# Reworking a minibinder against SecB

The target is the bacterial preprotein translocase subunit SecB, a chaperone that keeps proteins unfolded for export.

Target sequence: MEKKREIQLQFRLKDVRLLQFVNLSNGWPEDDMQIGNQIQFNANTALRQVLCNMNVEYKKNDITQLIIGTQGVIEFSRESWSALYQLQGDQWVVPCGLACHLADITLGAARGMLSVKSEEAGLPRLILPLMDPRQIVRDNLRFPRQKPAPEMPLPPSAGNA

Starting binder, 63 residues: MPFDVKNPKKLKKQLKALAKDPDIPISEIFQIMADVLKSLDPKQRKEILKLYQRLFRRAQLNV

Here is the predicted structure of the unmutated complex.
């Protein structure tokens, strides 16, 4: 009976980007702050990249106090990216477990950025609580192949006529 | 360019125009909007924040 082998995927955190930092607080309360999170995934399939956007919002009594948005850029090796590709749908599929891991990496980056940005803004140094991304990321990610948009008009005789 | 923080209709037009300005880097546009939001009276912020978030979401979808 042949042993099953698991394919070990190779990827790196290529970049971390601050997409937004909005401080609307007037003083910072010691308690009663509510924190909301949103995660969105996109891909650049030509660059073998998955983009994880983490947006965090702090509210007190339903009034927004602070928003921070962070993007993790995860780049896969050529071999790993090929392993994620599925002919049906002409798409790359990131399994839910891996997507959770990418979200966790991006959450860690967001935590670091918030600690610096909040202190620079004159707030107490804010640390995001530990969060379980499995409560937010519930399914595989699917990214169809991207086609480049035309940047210049084609000559009139280039196409079908 | 001063934003008319006392006139919500004019302010919304100014922010929409800013969001479409091709000469300003997108990160700078949203930092300017964040500063405007901070300058607003709290009563006015809710509606303008909704506009900001809608414009931000659109900007994230553009490549």
């Amino acid at each position: 009976m042949e042993k099953k082998r698991e394919i070990q995927l190779q990827f790196r955190l290529k970049d971390v980007r601050l997409l937004q930092f909005v401080n609307l607080s007037n003083g910072w309360p010691e308690d009663d702050m509510q924190i909301g999170n949103q995660i969105q995934f996109n891909a650049n399939t030509a660059l073998r990249q998955v983009l994880c956007n983490m947006n965090v919002e702090y509210k007190k009594n339903d009034i927004t106090q602070l928003i921070i948005g962070t993007q993790g850029v995860i780049e896969f090796s050529r071999e790993s990216w090929s392993a994620l590709y599925q002919l049906q749908g002409d798409q790359w599929v990131v399994p839910c477990g891996l997507a959770c891991h990418l979200a966790d990496i991006t959450l860690g980056a967001a935590r670091g950025m918030l600690s610096v940005k909040s202190e620079e803004a004159g707030l107490p140094r804010l640390i995001l609580p530990l969060m379980d991304p499995r409560q937010i990321v519930r399914d595989n990610l699917r990214f169809p192949r991207q086609k480049p948009a035309p940047e210049m008009p084609l000559p009139p005789s280039a196409g079908n006529a | 360019m001063p934003f008319d923080v006392k006139n919500p209709k004019k302010l919304k037009k100014q922010l929409k125009a800013l969001a479409k300005d091709p000469d300003i880097p997108i990160s700078e546009i949203f930092q300017i909007m964040a500063d405007v939001l901070k300058s607003l009276d709290p009563k006015q912020r809710k509606e303008i924040l909704k506009l900001y978030q809608r414009l931000f979401r659109r900007a994230q979808l553009n490549v």

The starting site centres on a target strand carrying L19, Q20 and V22, and the loop after it. From binder helix 2, A34 rests on target V22 and K38 hydrogen-bonds to the loop. From helix 3, R45 also bonds to the loop, L49 meets target T64, and Y52 and F56 cover the strand.

All structures and outcomes here are computed, with no experimental confirmation. Each round makes its swaps in the binder, starting from the best design so far, and is judged against that design.

## Round 1: K to D at position 38

Problem: Assess whether this swap damages predicted binding.

Solution: It does; modelled binding suffers badly. Binder K38 donates a hydrogen bond to the backbone of target S25, which short, acidic aspartate probably cannot replace. The variant has no reliable pose.

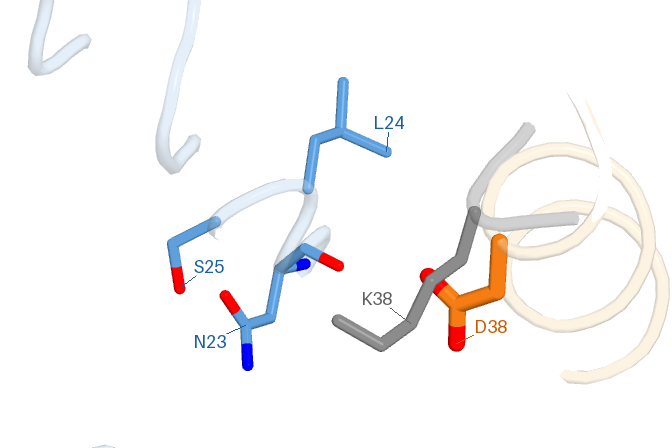
K to D at position 38 appears with the old side chain gray, the new one orange, and target N23, L24 and S25 blue. These views use one predicted model apiece and draw its polar contacts as dashes; only those that persist from model to model count as bonds in the text.

## Round 2: L to W at position 37

Problem: Is this helix 2 swap expected to increase affinity?

Solution: No; a large decrease is expected. Binder L37 only grazes target V22 and L24. Tryptophan may be too bulky here, though its placement is too uncertain to tell.

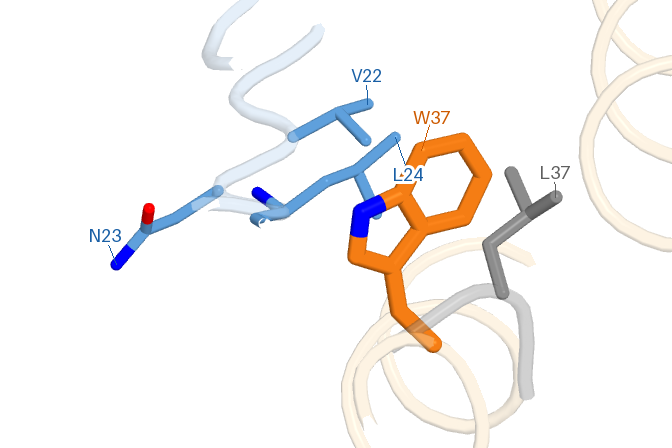
L to W at position 37 is shown with target V22, N23 and L24.

## Round 3: Q to V at position 31, K to S at position 38

Problem: If I introduce both helix 2 swaps, does predicted binding go down?

Solution: Yes, it is predicted to drop. Binder Q31 brushes target F21, while K38 bonds to target S25. Serine may fall short of that loop, but no dependable pose emerges, and either swap could be responsible.

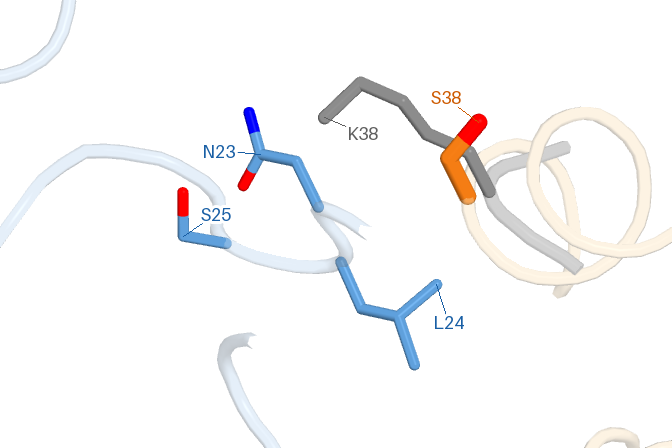
K to S at position 38 is shown with target N23, L24 and S25.

## Round 4: V to Q at position 63

Problem: Does this swap at the binder's tail weaken the modelled interaction?

Solution: No, the modelled interaction tightens greatly. Binder V63 has no lasting contact, whereas Q63 hydrogen-bonds to target Q71. Binder Y52 also gains packing against target Q20. An amide can both donate and accept hydrogen bonds, and plausibly anchors a loose end here. Q63 is carried forward.

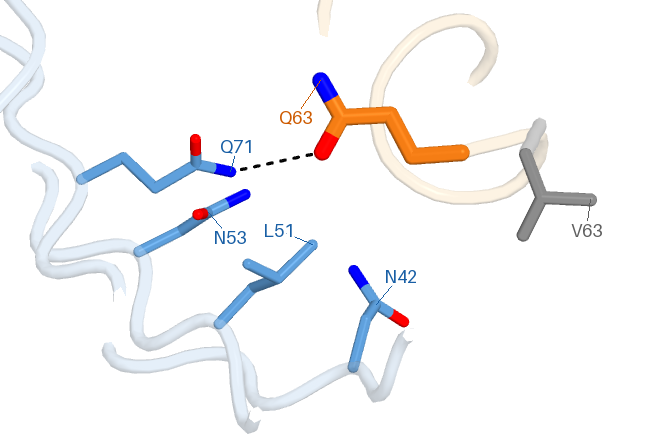
V to Q at position 63 is shown with target N42, L51, N53 and Q71.

## Round 5: K to R at position 38

Problem: Assess whether this swap damages predicted binding.

Solution: It does; modelled binding suffers badly. Binder K38 now only skims target N23 and L24, as does R38, but the pose moves and binder Y52 loses its packing on target Q20. Positive charge alone is apparently not enough; lysine's shape may matter.

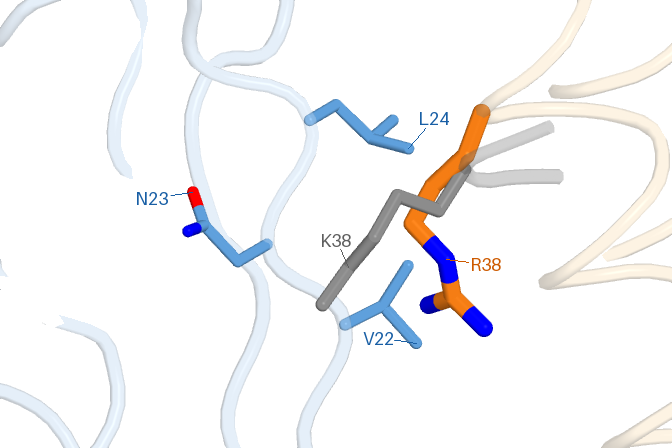
K to R at position 38 is shown with target V22, N23 and L24.

## Round 6: F to G at position 30, Y to F at position 52, F to V at position 56

Problem: Are these swaps expected to increase affinity?

Solution: No; a large decrease is expected, with no trustworthy pose. Binder Y52 gives up the hydroxyl suited to bonding target Q20, and F56 the ring covering target L19 and Q20. Binder F30 hardly meets target L19, but glycine could loosen helix 2. Any of these may contribute.

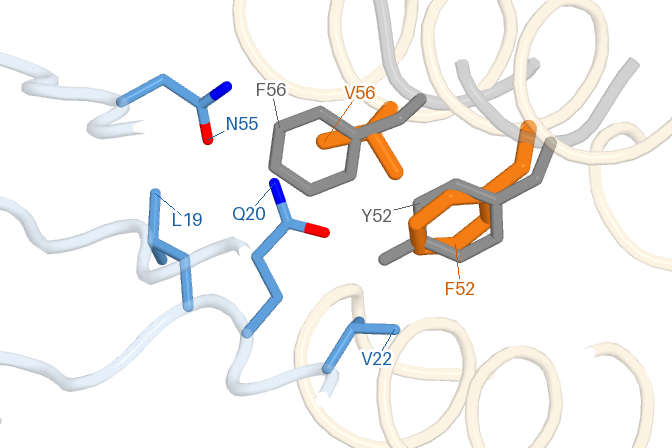
Y to F at position 52 and F to V at position 56 appear with target L19, Q20 and V22.

## Round 7: F to L at position 56, Q to M at position 60

Problem: If I introduce both helix 3 swaps, does predicted binding go down?

Solution: Yes, a steep drop is predicted. Binder F56 lies on target L19 and Q20, while Q60 bonds to target N55 and, through its own backbone, N42. Losing the flat ring or the amide could hurt, but the variant cannot be placed reliably.

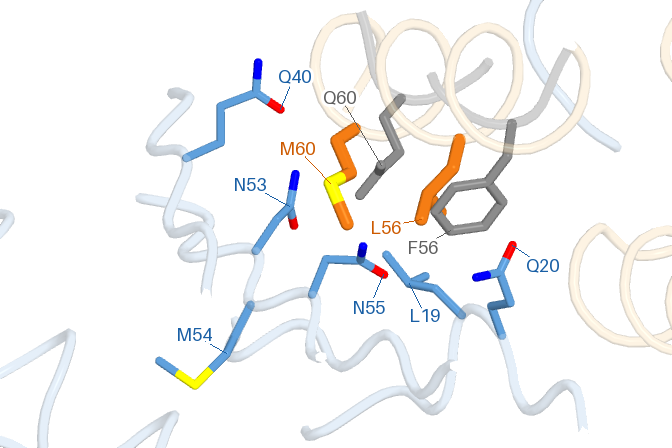
F to L at position 56 and Q to M at position 60 appear with target L19, Q20 and N55.

## Round 8: R to P at position 45, Q to M at position 63

Problem: Do these swaps weaken the modelled interaction?

Solution: Yes, it weakens greatly in the prediction, leaving the pose uncertain. Binder R45 packs against target L24 and bonds to its backbone; binder Q63 bonds to target Q71. Neither replacement suits those bonds, and proline may also disturb helix 3.

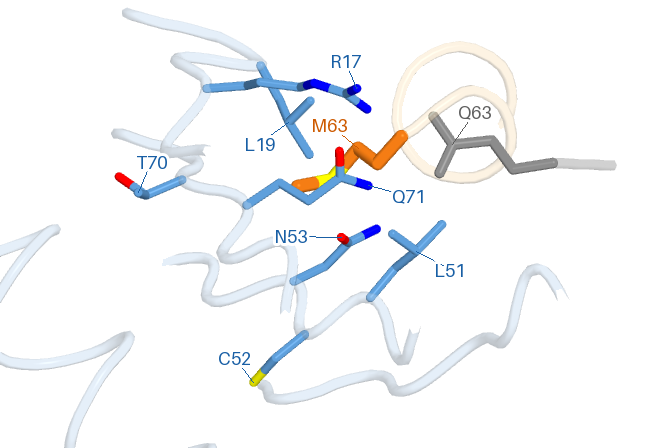
Q to M at position 63 is shown with target L51, N53 and Q71.

## Round 9: L to I at position 37, R to K at position 57, L to F at position 61

Problem: Are these swaps in helices 2 and 3 expected to increase affinity?

Solution: No; a large decrease is expected. All three original residues touch the target only lightly. Binder I37 now packs against target L24 and F61 against P150, while K57 finds no steady partner and binder R45 loses its packing on L24. These mixed changes do not explain so large a fall.

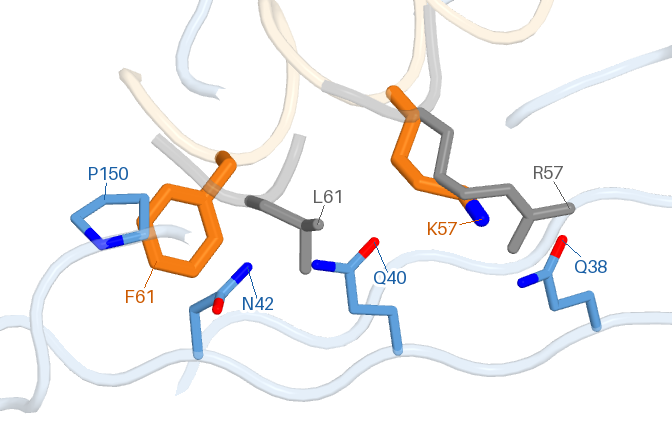
R to K at position 57 and L to F at position 61 appear with target Q38, Q40 and P150.

## Round 10: Q to K at position 53, F to Y at position 56

Problem: Assess whether these helix 3 swaps damage predicted binding.

Solution: They don't; modelled binding improves. Binder Q53 only brushes target E57 and I67, whereas K53 forms a salt bridge with E57, despite target K59 nearby. Binder Y56 keeps the ring on target L19 and Q20, adding packing and a hydrogen bond with N55. Either gain could be responsible, and both swaps are kept.

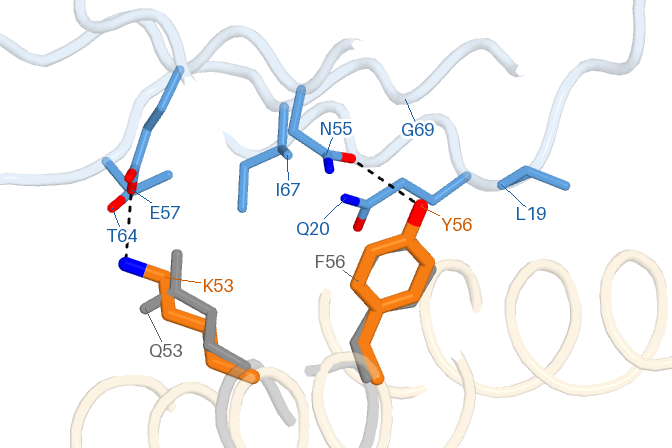
Q to K at position 53 and F to Y at position 56 appear with target L19, Q20, N55 and E57.

## Round 11: K to R at position 16, Q to V at position 60, N to F at position 62

Problem: If I introduce all three, does predicted binding go down?

Solution: No, it is predicted to rise. In helix 3, binder Q60 contacts target Q40, whereas V60 packs against N53 and bonds through its backbone to N42. Unlike N62, binder F62 settles onto target A149 and P150, a nonpolar surface suited to a ring. Binder R57 gains contacts with target Q40 and L154, and binder S27 with target L19.

Position 16, in helix 1, has no steady contact either way, so the other swaps probably matter more. All three are kept.

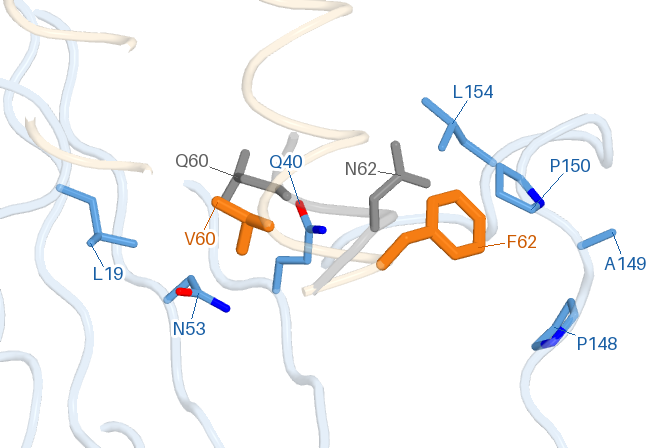
Q to V at position 60 and N to F at position 62 appear with target Q40, N53, A149 and P150.

## Round 12: F to P at position 62

Problem: Does this swap weaken the modelled interaction?

Solution: Yes, it is predicted to weaken. Binder P62 meets target N42 instead of A149 and P150. The binder shifts, its K38 gaining a bond to target N23 while its R57 loses target Q40, L154 and P155. Proline may distort the end of helix 3.

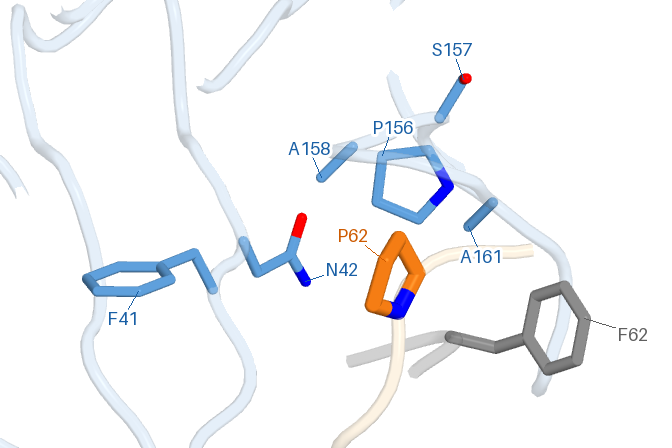
F to P at position 62 is shown with target F41, N42 and P156.

## Round 13: Q to M at position 31, Y to L at position 56

Problem: Assess whether these swaps damage predicted binding.

Solution: They do; modelled binding suffers badly. Position 31 trades a faint contact with target F21 for one with Q20. Binder L56 keeps target L19 and reaches N55 and N53, but leaves Q20. The pose shifts, and binder F30 takes up Q20. The missing ring is a plausible cause, though not isolated.

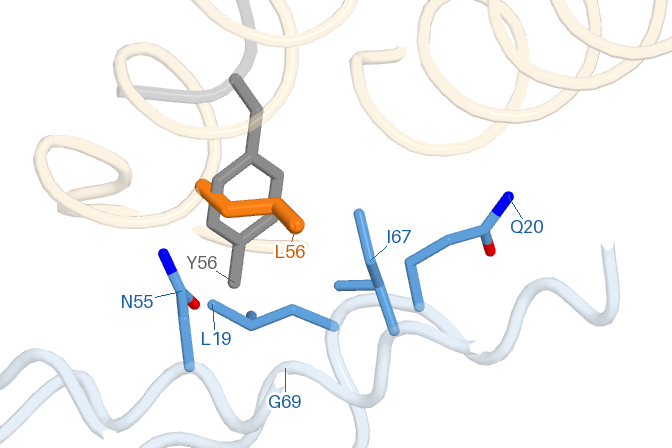
Y to L at position 56 is shown with target L19, Q20 and N55.

## Round 14: K to N at position 6, L to K at position 61, F to N at position 62

Problem: Are these swaps expected to increase affinity?

Solution: No; little change is expected. Loop position 6 has no steady contact either way. Binder K61 keeps the backbone bond to target N42 but loses P155, N62 leaves target A149 and P150, and binder R57 loses target Q40, L154 and P155. Those contacts may be dispensable, or something unseen compensates. The swaps are not kept.

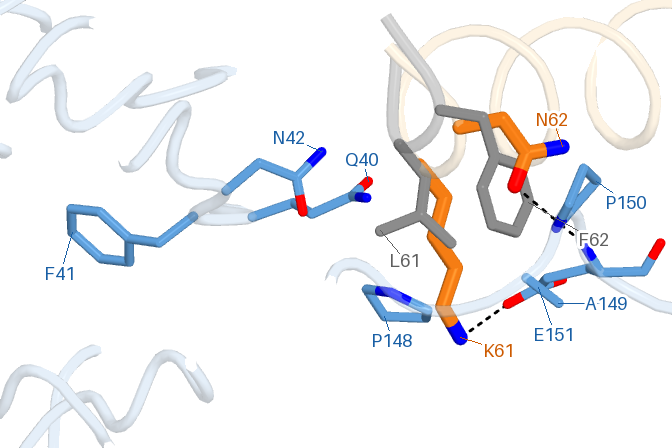
L to K at position 61 and F to N at position 62 appear with target N42, A149 and P150.

## Round 15: Y to N at position 52, Y to S at position 56

Problem: If I introduce both, does predicted binding go down?

Solution: Yes, a steep drop is predicted. Binder N52 and S56 both hydrogen-bond to target Q20, but the rings' packing across L19, Q20 and V22 disappears and the binder moves. Hydrogen bonds seem a poor substitute for that broad cover.

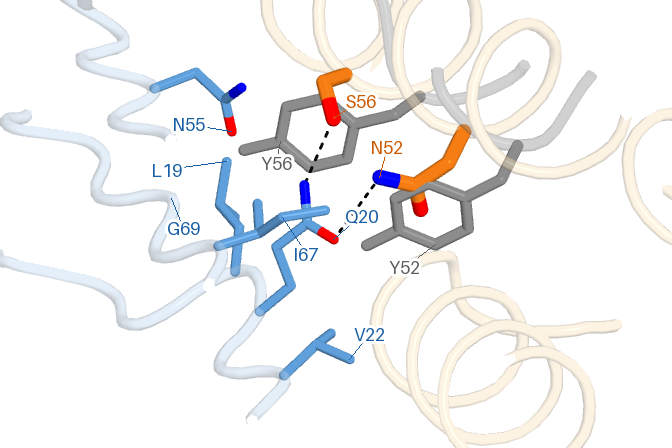
Y to N at position 52 and Y to S at position 56 appear with target L19, Q20 and V22.

## Round 16: Y to P at position 56, R to H at position 57

Problem: Do these swaps weaken the modelled interaction?

Solution: Yes, severe weakening is predicted, without a credible pose. Binder Y56 covers target L19 and Q20, and R57 reaches target L154, P155 and S157. Proline probably disrupts helix 3, and histidine lacks arginine's reach.

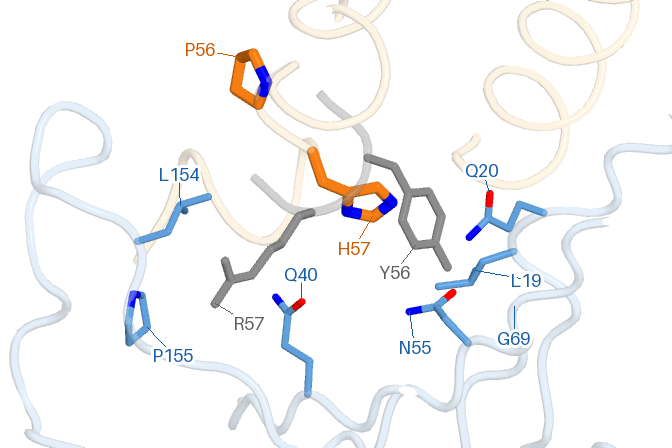
Y to P at position 56 and R to H at position 57 appear with target L19, Q20, L154 and P155.

## Round 17: Y to H at position 52, Y to F at position 56, F to N at position 62

Problem: Assess whether these swaps damage predicted binding.

Solution: They do; modelled binding suffers. Binder H52 keeps the bond to target Q20 but loses packing on Q20 and V22, while F56 still covers L19 and Q20. Binder N62 only grazes target N42, and binder R57 loses contacts as in round 14. Since that round tolerates N62, the smaller ring at 52 is a reasonable suspect.

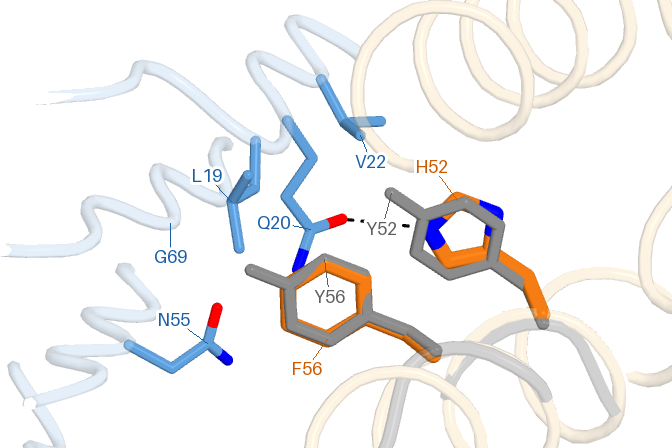
Y to H at position 52 and Y to F at position 56 appear with target L19, Q20 and V22.

## Round 18: R to N at position 45, Y to V at position 52

Problem: Are these swaps expected to increase affinity?

Solution: No; a large decrease is expected. Binder R45 lies against target L24, and Y52 engages target Q20 and V22. Both replacements may be too short, though the pose is too doubtful to confirm this.

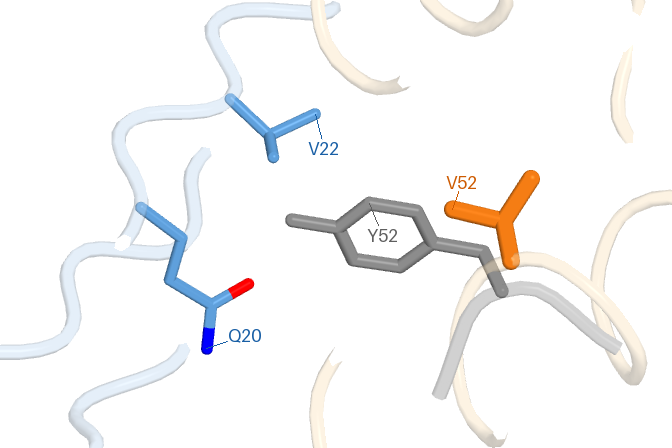
Y to V at position 52 is shown with target Q20 and V22.

## Round 19: K to Q at position 53, F to N at position 62

Problem: If I introduce both, does predicted binding go down?

Solution: Yes, it is predicted to drop. Neutral binder Q53 gives up the salt bridge to target E57, N62 leaves target A149 and P150, and binder R57 again loses contacts. New packing, including binder L49 on target L24, apparently cannot compensate. Comparison with round 14 points toward the salt bridge, without isolating it.

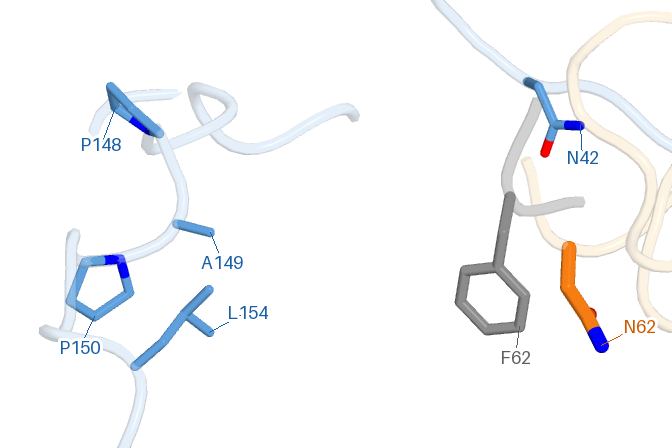
F to N at position 62 is shown with target N42, A149 and P150.

## The final design

The best design overall comes from round 11 and is predicted to bind far better than the start. It carries R16, K53, Y56, V60, F62 and Q63.

Final sequence: MPFDVKNPKKLKKQLRALAKDPDIPISEIFQIMADVLKSLDPKQRKEILKLYKRLYRRAVLFQ

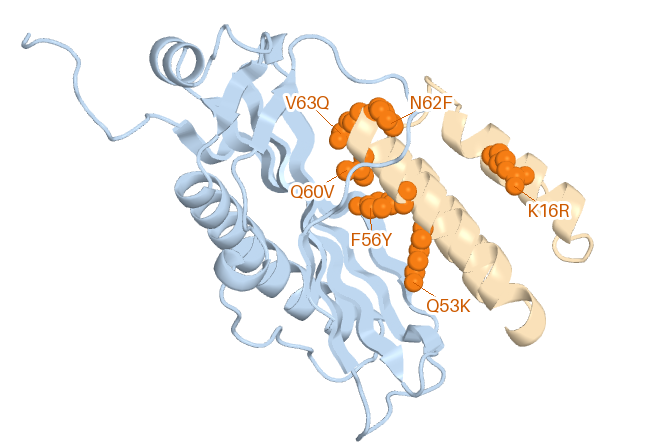
The final complex shows the target in pale blue and the binder in pale orange, with side chains that differ from the start as orange spheres.

## What this target wants

The predictions favor an interface carried by binder helix 3, with tyrosine at 52 and a large aromatic ring at 56 covering target L19, Q20 and V22. They favor glutamine at 63, bonded to target Q71, the only gain traced to a single swap. With less direct support, they favor lysine at 53 facing target E57, arginine at 45 against target L24, and compact valine at 60 on target N53. Binder R57 and F62 reach the target's proline-rich loop, although some of those contacts appear dispensable.

The predictions also favor keeping lysine at 38, and avoiding tryptophan at 37, smaller side chains at 52 and 56, and proline in helix 3.